Scientist: The target is the protein with UniProt accession Q0ATU2: MLDKKARIRTSREYRNVFEKGKRLSGRFLIIYYVENALDNNRFGFITNKKIGMAVIRNRIKRQLRAIVREYQGQVKNKHDIVLVARAGIGKSSFEGMEKDYIAIMKKAGLFARNANKID

The starting antibody Fv, numbered sequentially along each chain, is: VH: QVQLVQSGAEVKKPGSSVKVSCKASGYTFTSYWMHWVRQAPGQGLEWIGYINPSTGYTRYNQKFKDKATITADESTNTAYMELSSLRSEDTAVYYCARTDEWYGYMDVWGQGTLVTVSS VL: DIQMTQSPSTLSASVGDRVTITCSASSSISYMHWYQQKPGKAPKLLIYDASYLESGVPARFSGSGSGTEFTLTISSLQPDDFATYYCQQYNDYPLTFGQGTKVEVK

Here is the predicted structure of the unmutated complex.
Amino acid sequence: MLDKKARIRTSREYRNVFEKGKRLSGRFLIIYYVENALDNNRFGFITNKKIGMAVIRNRIKRQLRAIVREYQGQVKNKHDIVLVARAGIGKSSFEGMEKDYIAIMKKAGLFARNANKID
Amino acid sequence: QVQLVQSGAEVKKPGSSVKVSCKASGYTFTSYWMHWVRQAPGQGLEWIGYINPSTGYTRYNQKFKDKATITADESTNTAYMELSSLRSEDTAVYYCARTDEWYGYMDVWGQGTLVTVSS
Amino acid sequence: DIQMTQSPSTLSASVGDRVTITCSASSSISYMHWYQQKPGKAPKLLIYDASYLESGVPARFSGSGSGTEFTLTISSLQPDDFATYYCQQYNDYPLTFGQGTKVEVK
């Protein structure tokens, strides 16, 4: 589970990432990301009704939170990052989402070179 | 159920202005962004700009920055676009279309408003 | 600005034909959509995120592609499919559409 301070919470915070952030696309995800003024990272998650029913959308958000939590120690600090689920994500496996997340984060340059659990 | 209804056709003289309305119903107006798109006779689609109705934030295609002014009124669920200093080249059908902020597909369109500029 | 170039501009076809329309982006894009427009009507969302059919769109429509090259295919053209088709990118502002492909009766 992500710590409370590692969550994007308000509409204003989400809007800032959308309006000022960079965007990169993967197979199942799009990420938006922008530097923040904090000492930590914050993560947000977006789905919509085209993804599926609420049960499906909630499952996907839980899986993405689990993936983010597993790799958060590798992420460069001071970023707000929003994960937007693409329509095909409902048919992906956990491993498929995980591989996609890793690939996108590397492409964005958001993984620290020696990122580990120290931070 | 979800519907965008635009104001009627307008015939204008060069140098005048016009204000087109787009009334939304069947959904939460402030949860979607409203775009304006034009189509000159026999031509393709051209993006003008958008408004975020919850904040009033706008973004314009640079081509239309000095031509179009987009506004919204939350109390009436209505978006507006004003075109100034009309020229014959501004003759077109003008559409409003809503989008999900994060996904960018225009899933609901108004019926269009024909603006004719002639002497 | 990202340019979207459709090919062909006009296509004459008969009912039953397989129709393929292409859309090329001037640089790699993350998100693109297809719209159908009939004469005198507003555009209608047909395919979102390159390959997913909007609700109510017949299964004879399909979309594919990634990066810079995208296609819209109608497997067996029907009378209701004579229309103009537009691609649209949602990667960078300004948002841009392809110039359109008119599918007309042969």
């Amino acid at each position: 589970m992500l710590d409370k301070k590692a969550r994007i919470r308000t509409s204003r915070e989400y809007r800032n990432v959308f309006e000022k952030g960079k965007r990169l696309s993967g197979r199942f995800l799009i990420i938006y990301y922008v530097e923040n003024a904090l000492d930590n990272n914050r993560f947000g998650f977006i789905t919509n009704k085209k993804i599926g029913m609420a049960v499906i959308r909630n499952r996907i958000k839980r899986q993405l939170r689990a993936i983010v939590r597993e790799y958060q120690g590798q992420v460069k600090n001071k970023h707000d990052i929003v994960l937007v689920a693409r329509a095909g994500i409902g048919k992906s496996s956990f491993e498929g989402m995980e591989k996609d997340y890793i690939a996108i984060m590397k492409k964005a340059g958001l993984f620290a070179r020696n990122a580990n659990k120290i931070d | 159920q979800v519907q965008l209804v635009q104001s009627g056709a307008e015939v204008k003289k060069p140098g005048s202005s016009v204000k087109v309305s787009c009334k939304a119903s069947g959904y939460t107006f402030t949860s979607y962004w409203m775009h304006w798109v034009r189509q000159a006779p026999g031509q393709g689609l051209e993006w003008i700009g958008y408004i975020n109705p919850s904040t009033g934030y706008t973004r314009y295609n640079q081509k239309f920055k000095d031509k179009a002014t987009i506004t919204a009124d939350e109390s009436t669920n209505t978006a507006y676009m004003e075109l100034s200093s009309l020229r014959s080249e501004d003759t077109a059908v003008y559409y409003c279309a809503r989008t999900d902020e994060w996904y960018g597909y225009m899933d609901v369109w108004g019926q269009g408003t024909l603006v004719t500029v002639s002497s | 600005d990202i340019q979207m170039t459709q090919s062909p501009s006009t296509l004459s076809a008969s009912v039953g034909d397989r129709v393929t329309i292409t859309c090329s982006a001037s640089s790699s894009i993350s998100y693109m959509h297809w719209y159908q427009q009939k004469p005198g009507k507003a555009p209608k969302l047909l395919i979102y995120d390159a390959s997913y059919l909007e609700s109510g769109v017949p299964a004879r429509f399909s979309g594919s592609g990634s990066g810079t090259e995208f296609t819209l295919t109608i497997s067996s053209l029907q009378p209701d499919d004579f229309a103009t088709y537009y691609c649209q990118q949602y990667n960078d502002y300004p948002l841009t559409f392809g110039q359109g492909t008119k599918v007309e009766v042969k």

Colleague: All structures and outcomes here are computed predictions, not experimental measurements.

Scientist: With H: and L: marking the heavy and light chains, and target residues unprefixed, would H:E101S/L:Y90Q be expected to strengthen the grip?

Colleague: No, the predicted grip is far weaker, so the starting design stays. L:Q90 keeps its backbone hydrogen bond to R23 but loses the tyrosine's packing against F18. H:E101 only grazes R15 and F18, while the serine makes a backbone bond to Y32. The binder shifts, and despite new bonds to R15 and E19, H:W102 loses Y14, Y32 and V82 as packing partners. Lost aromatic packing may be the cost, though neither mutation is isolated.

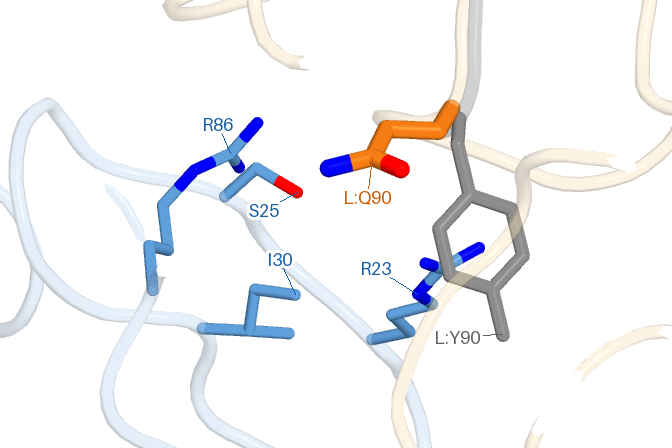
L:Y90Q near R23, S25, I30 and R86, with the old binder laid onto the new pose, the old side chain gray, the new orange and target residues blue. Each close-up shows one of several predicted models, with close polar atoms joined by dashes; the text counts only contacts that most of the models share.

Scientist: Does H:W33Y/H:Y103F make predicted binding better?

Colleague: Yes, predicted binding rises greatly, and this becomes the working design. In CDR-H1, H:W33 merely brushes F18, whereas tyrosine lies against R15, F18 and E19 and hydrogen-bonds to E19. The H:T30 and H:S31 backbones also gain bonds to R15. In CDR-H3, H:F103 gives up bonds to the I46 and A85 backbones but still rests against I46, N48 and V84. The smaller, hydroxyl-bearing ring at H:33 plausibly suits this partly charged helix, although the mutations come together.

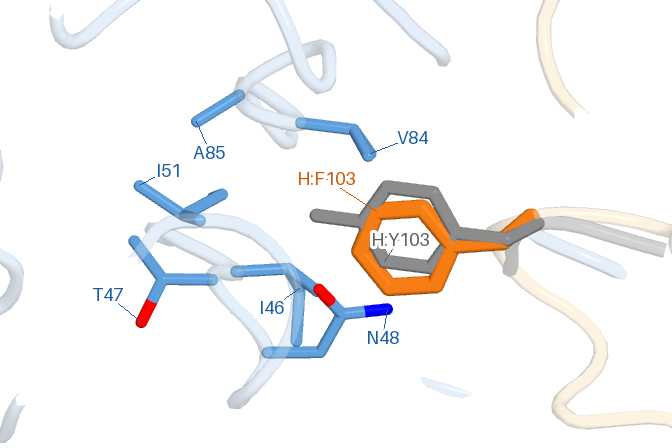
H:Y103F among I46, T47, N48, V84 and A85.

Scientist: Is the H:T99S/H:F103Y variant modelled to bind more tightly than the working design?

Colleague: No, modelled binding is weaker, and the variant is dropped. H:99 has no lasting target contact as either residue. H:Y103 trades packing against T47 for A85 and bonds to the A85 backbone. These contacts don't explain the loss.

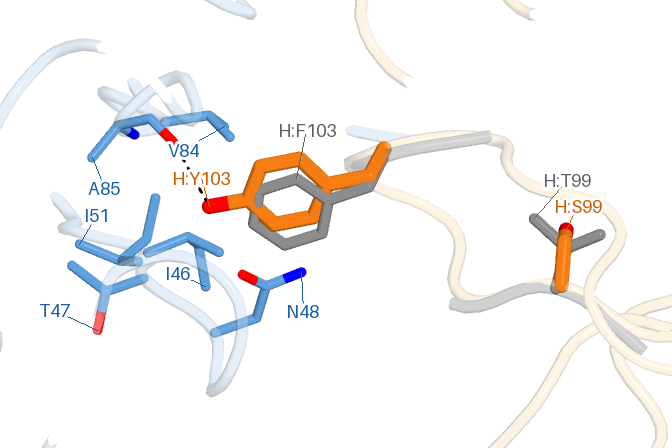
H:F103Y and H:T99S, with I46, N48, V84 and A85.

Scientist: Characterise the effect of H:F103Y/L:D92E.

Colleague: Neutral: computed binding is about the same, so neither is kept. The tyrosine again bonds to A85, while either acid at L:92 only skims R23. L:N91 loses its backbone bond to R23, perhaps offsetting the new bond.

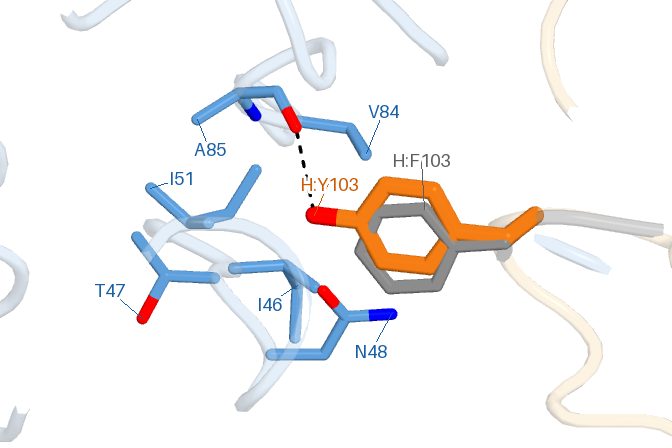
H:F103Y beside I46, N48, V84 and A85.

Scientist: Does H:F103Y/L:E54D lose predicted affinity?

Colleague: No, predicted affinity is preserved, and the working design stands. The shorter acid in CDR-L2 retains the salt bridge to K50. H:Y103 keeps the phenylalanine's packing and adds bonds to the I46 and A85 backbones, which suggests the hydroxyl brings little net benefit.

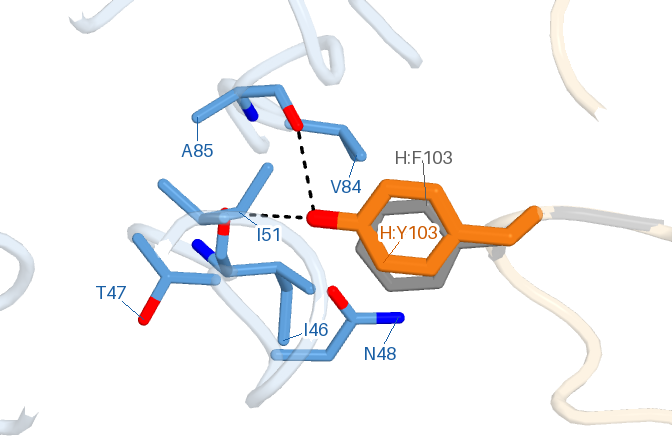
H:F103Y with I46, T47, N48, V84 and A85.

Scientist: Would H:S31D/H:F103Y/L:N91D strengthen the modelled grip?

Colleague: Yes, the modelled grip is slightly stronger, and all three carry forward. H:D31 keeps the backbone bond to R15, H:Y103 exchanges T47 packing for a bond to A85, and L:D91 loses the backbone bond to R23. Extra negative charge near two arginines might help, but no single mutation can take the credit.

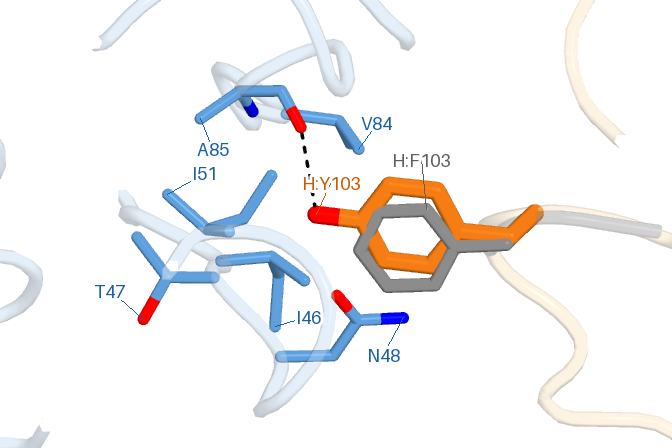
H:F103Y near I46, N48, V84 and A85.

Scientist: Does H:D31S/H:T99A/L:D91N improve computed binding?

Colleague: No, computed binding stays about the same, and the variant is set aside. H:S31 holds the R15 backbone bond, L:N91 recovers the one to R23, and H:A99, like threonine, makes no stable contact. Removing both acids costs little here, so any charge benefit seems small.

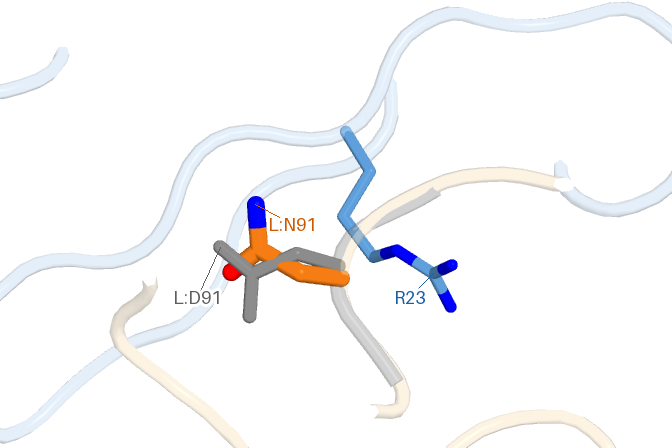
L:D91N beside R23.

Scientist: Is L:S30G/L:D92S expected to bind more tightly than the working design?

Colleague: No, expected binding is essentially unchanged, so neither stays. L:30 in CDR-L1 bonds to R86 through its backbone, which glycine can do too. L:S92 grazes R23, where aspartate has no steady contact. H:E101 gains packing against R15 and L:Y90 against F18, without evident benefit.

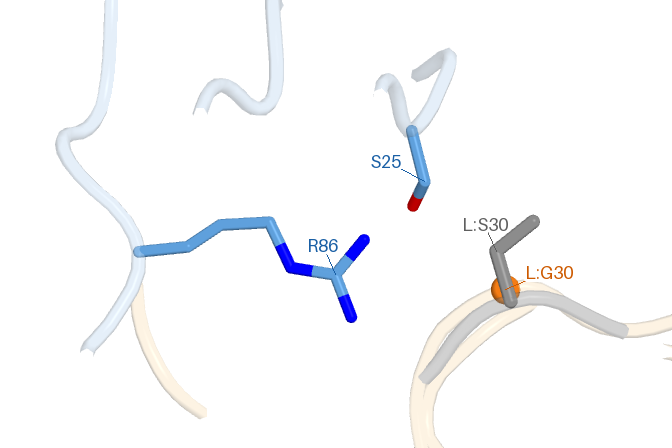
L:S30G near S25 and R86.

Scientist: How would you characterise H:D31S/L:Y52T/L:D91N?

Colleague: Neutral: predicted binding hardly moves, and the working design remains. Threonine at L:52 touches A87 as tyrosine does, so a large ring appears unnecessary there. H:S31 keeps its bond to R15, and L:N91 regains its bond to R23. Nearby, A87 loses contact with L:Y48 but gains a backbone bond with L:D49.

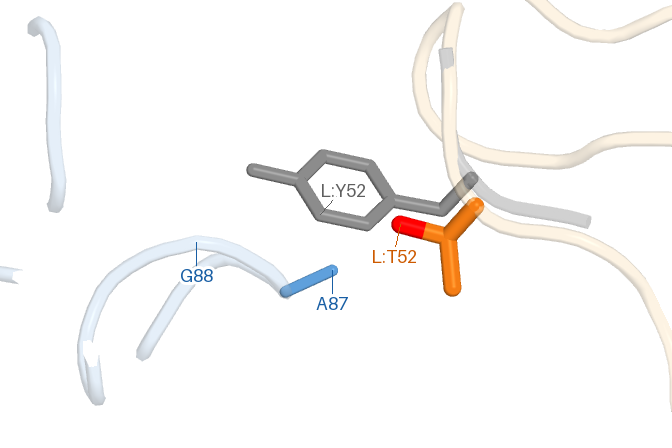
L:Y52T beside A87 and G88.

Scientist: Does H:D31S/H:Y32N/L:D92S lose modelled affinity?

Colleague: No, modelled affinity holds, though nothing is adopted. The H:31 backbone bond survives, H:32 only brushes R15 as either residue, and L:S92 just reaches R23. These side chains seem peripheral.

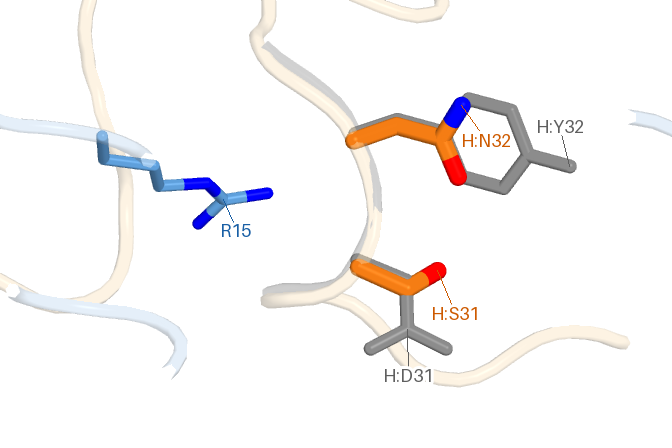
H:D31S and H:Y32N beside R15.

Scientist: Would H:D31E/L:D91N strengthen the predicted grip?

Colleague: No, predicted binding stays roughly where it is, and the working design is retained. The longer acid at H:31 makes the same backbone bond to R15, consistent with side-chain length mattering little. L:N91 again bonds to R23, which the aspartate only skims.

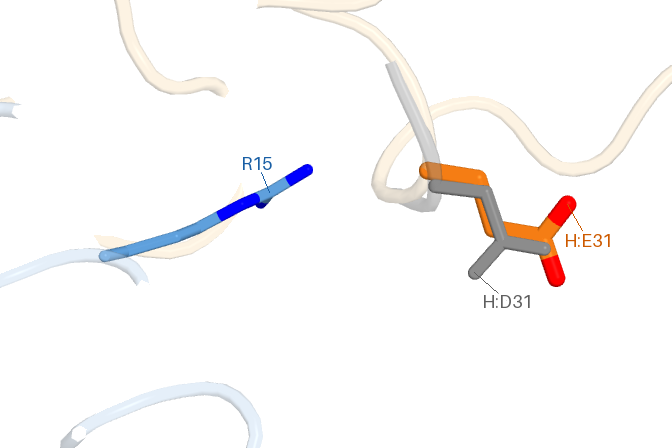
H:D31E next to R15.

Scientist: Does L:S30G/L:Y93W make computed binding better?

Colleague: Yes, computed binding goes up slightly, making this the working design. L:G30 preserves the backbone bond to R86. In CDR-L3, L:Y93 scarcely reaches F18 and R23, whereas the larger tryptophan settles against F18. L:Y90 also gains F18, and H:E101 gains R15. Fuller aromatic cover of F18 is a plausible reason, since the earlier variant containing L:S30G is neutral, but the tryptophan isn't tested alone.

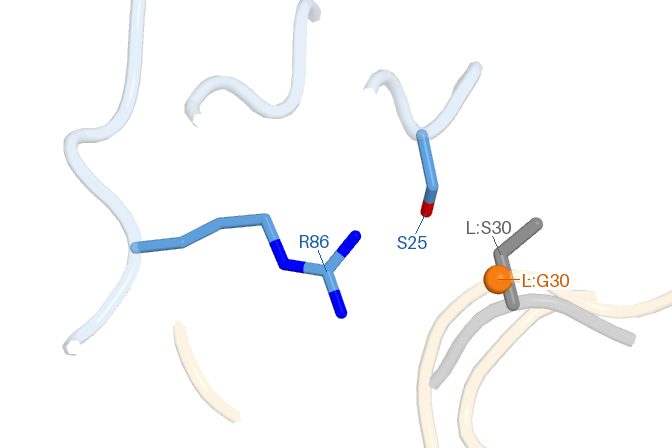
L:S30G with S25 and R86.

Scientist: Is H:Y33K/H:W102S/L:Y52W predicted to bind more tightly than that?

Colleague: No, predicted binding is far weaker, and all three are discarded. H:K33 loses the tyrosine's hold on R15, F18 and E19. In CDR-H3, H:S102 still meets F18, Y32 and V84 but loses Y14, I46 and V82, probably being too small to span that hydrophobic patch. Two backbone bonds to R15 also vanish. L:W52 extends its packing from A87 to G88 and K91, evidently without compensating. The individual costs can't be separated.

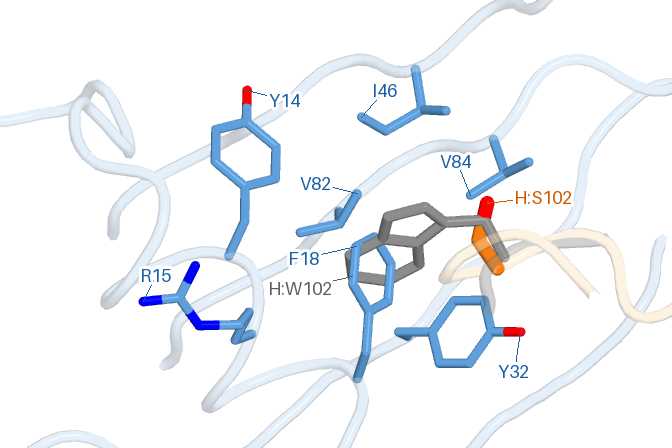
H:W102S among Y14, F18, Y32, I46, V82 and V84.

Scientist: Characterise the effect of H:Y32N/L:D92S/L:W93Y.

Colleague: Neutral: modelled binding is about level, so the working design stays. H:N32 still grazes R15, and L:S92 loses a faint contact with R23. Both L:93 and L:Y90 stop packing against F18, while H:Y103 picks up A85. That tolerance suggests any advantage from L:W93 is modest.

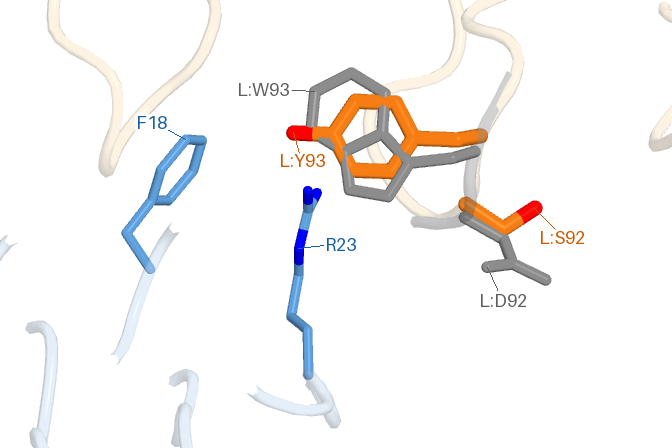
L:W93Y and L:D92S near F18 and R23.

Scientist: Which design comes out best overall?

Colleague: The one carrying H:S31D/H:W33Y/L:S30G/L:N91D/L:Y93W, with H:103 back at tyrosine. It is predicted to bind far better than the start, with a confidently modelled interface: VH: QVQLVQSGAEVKKPGSSVKVSCKASGYTFTDYYMHWVRQAPGQGLEWIGYINPSTGYTRYNQKFKDKATITADESTNTAYMELSSLRSEDTAVYYCARTDEWYGYMDVWGQGTLVTVSS VL: DIQMTQSPSTLSASVGDRVTITCSASSSIGYMHWYQQKPGKAPKLLIYDASYLESGVPARFSGSGSGTEFTLTISSLQPDDFATYYCQQYDDWPLTFGQGTKVEVK

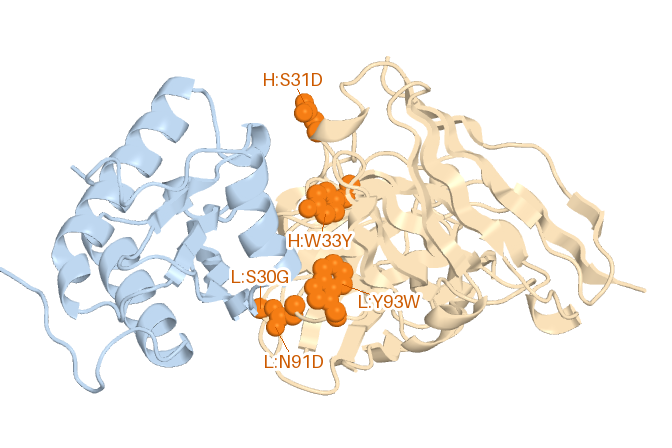
The final complex, with the target pale blue, the binder pale orange and side chains that differ from the start as orange spheres.

Scientist: What does this target want from a binder?

Colleague: The predictions favour an aromatic core with polar edges. They favour a bulky H:W102 across Y14, F18, Y32, I46, V82 and V84, tyrosine at H:33 against R15, F18 and E19, and tyrosine or phenylalanine at H:103. Rings at L:90 and, less decisively, L:93 cover F18.

Around that core, they favour acids facing basic residues: H:E101 with R15, L:D49 with R86, and either acid at L:54 with K50. H:31 and L:30 bond through their backbones and tolerate the substitutions tried. The thing to avoid is replacing core aromatics with small or flexible polar residues, a feature of both variants with the largest predicted losses.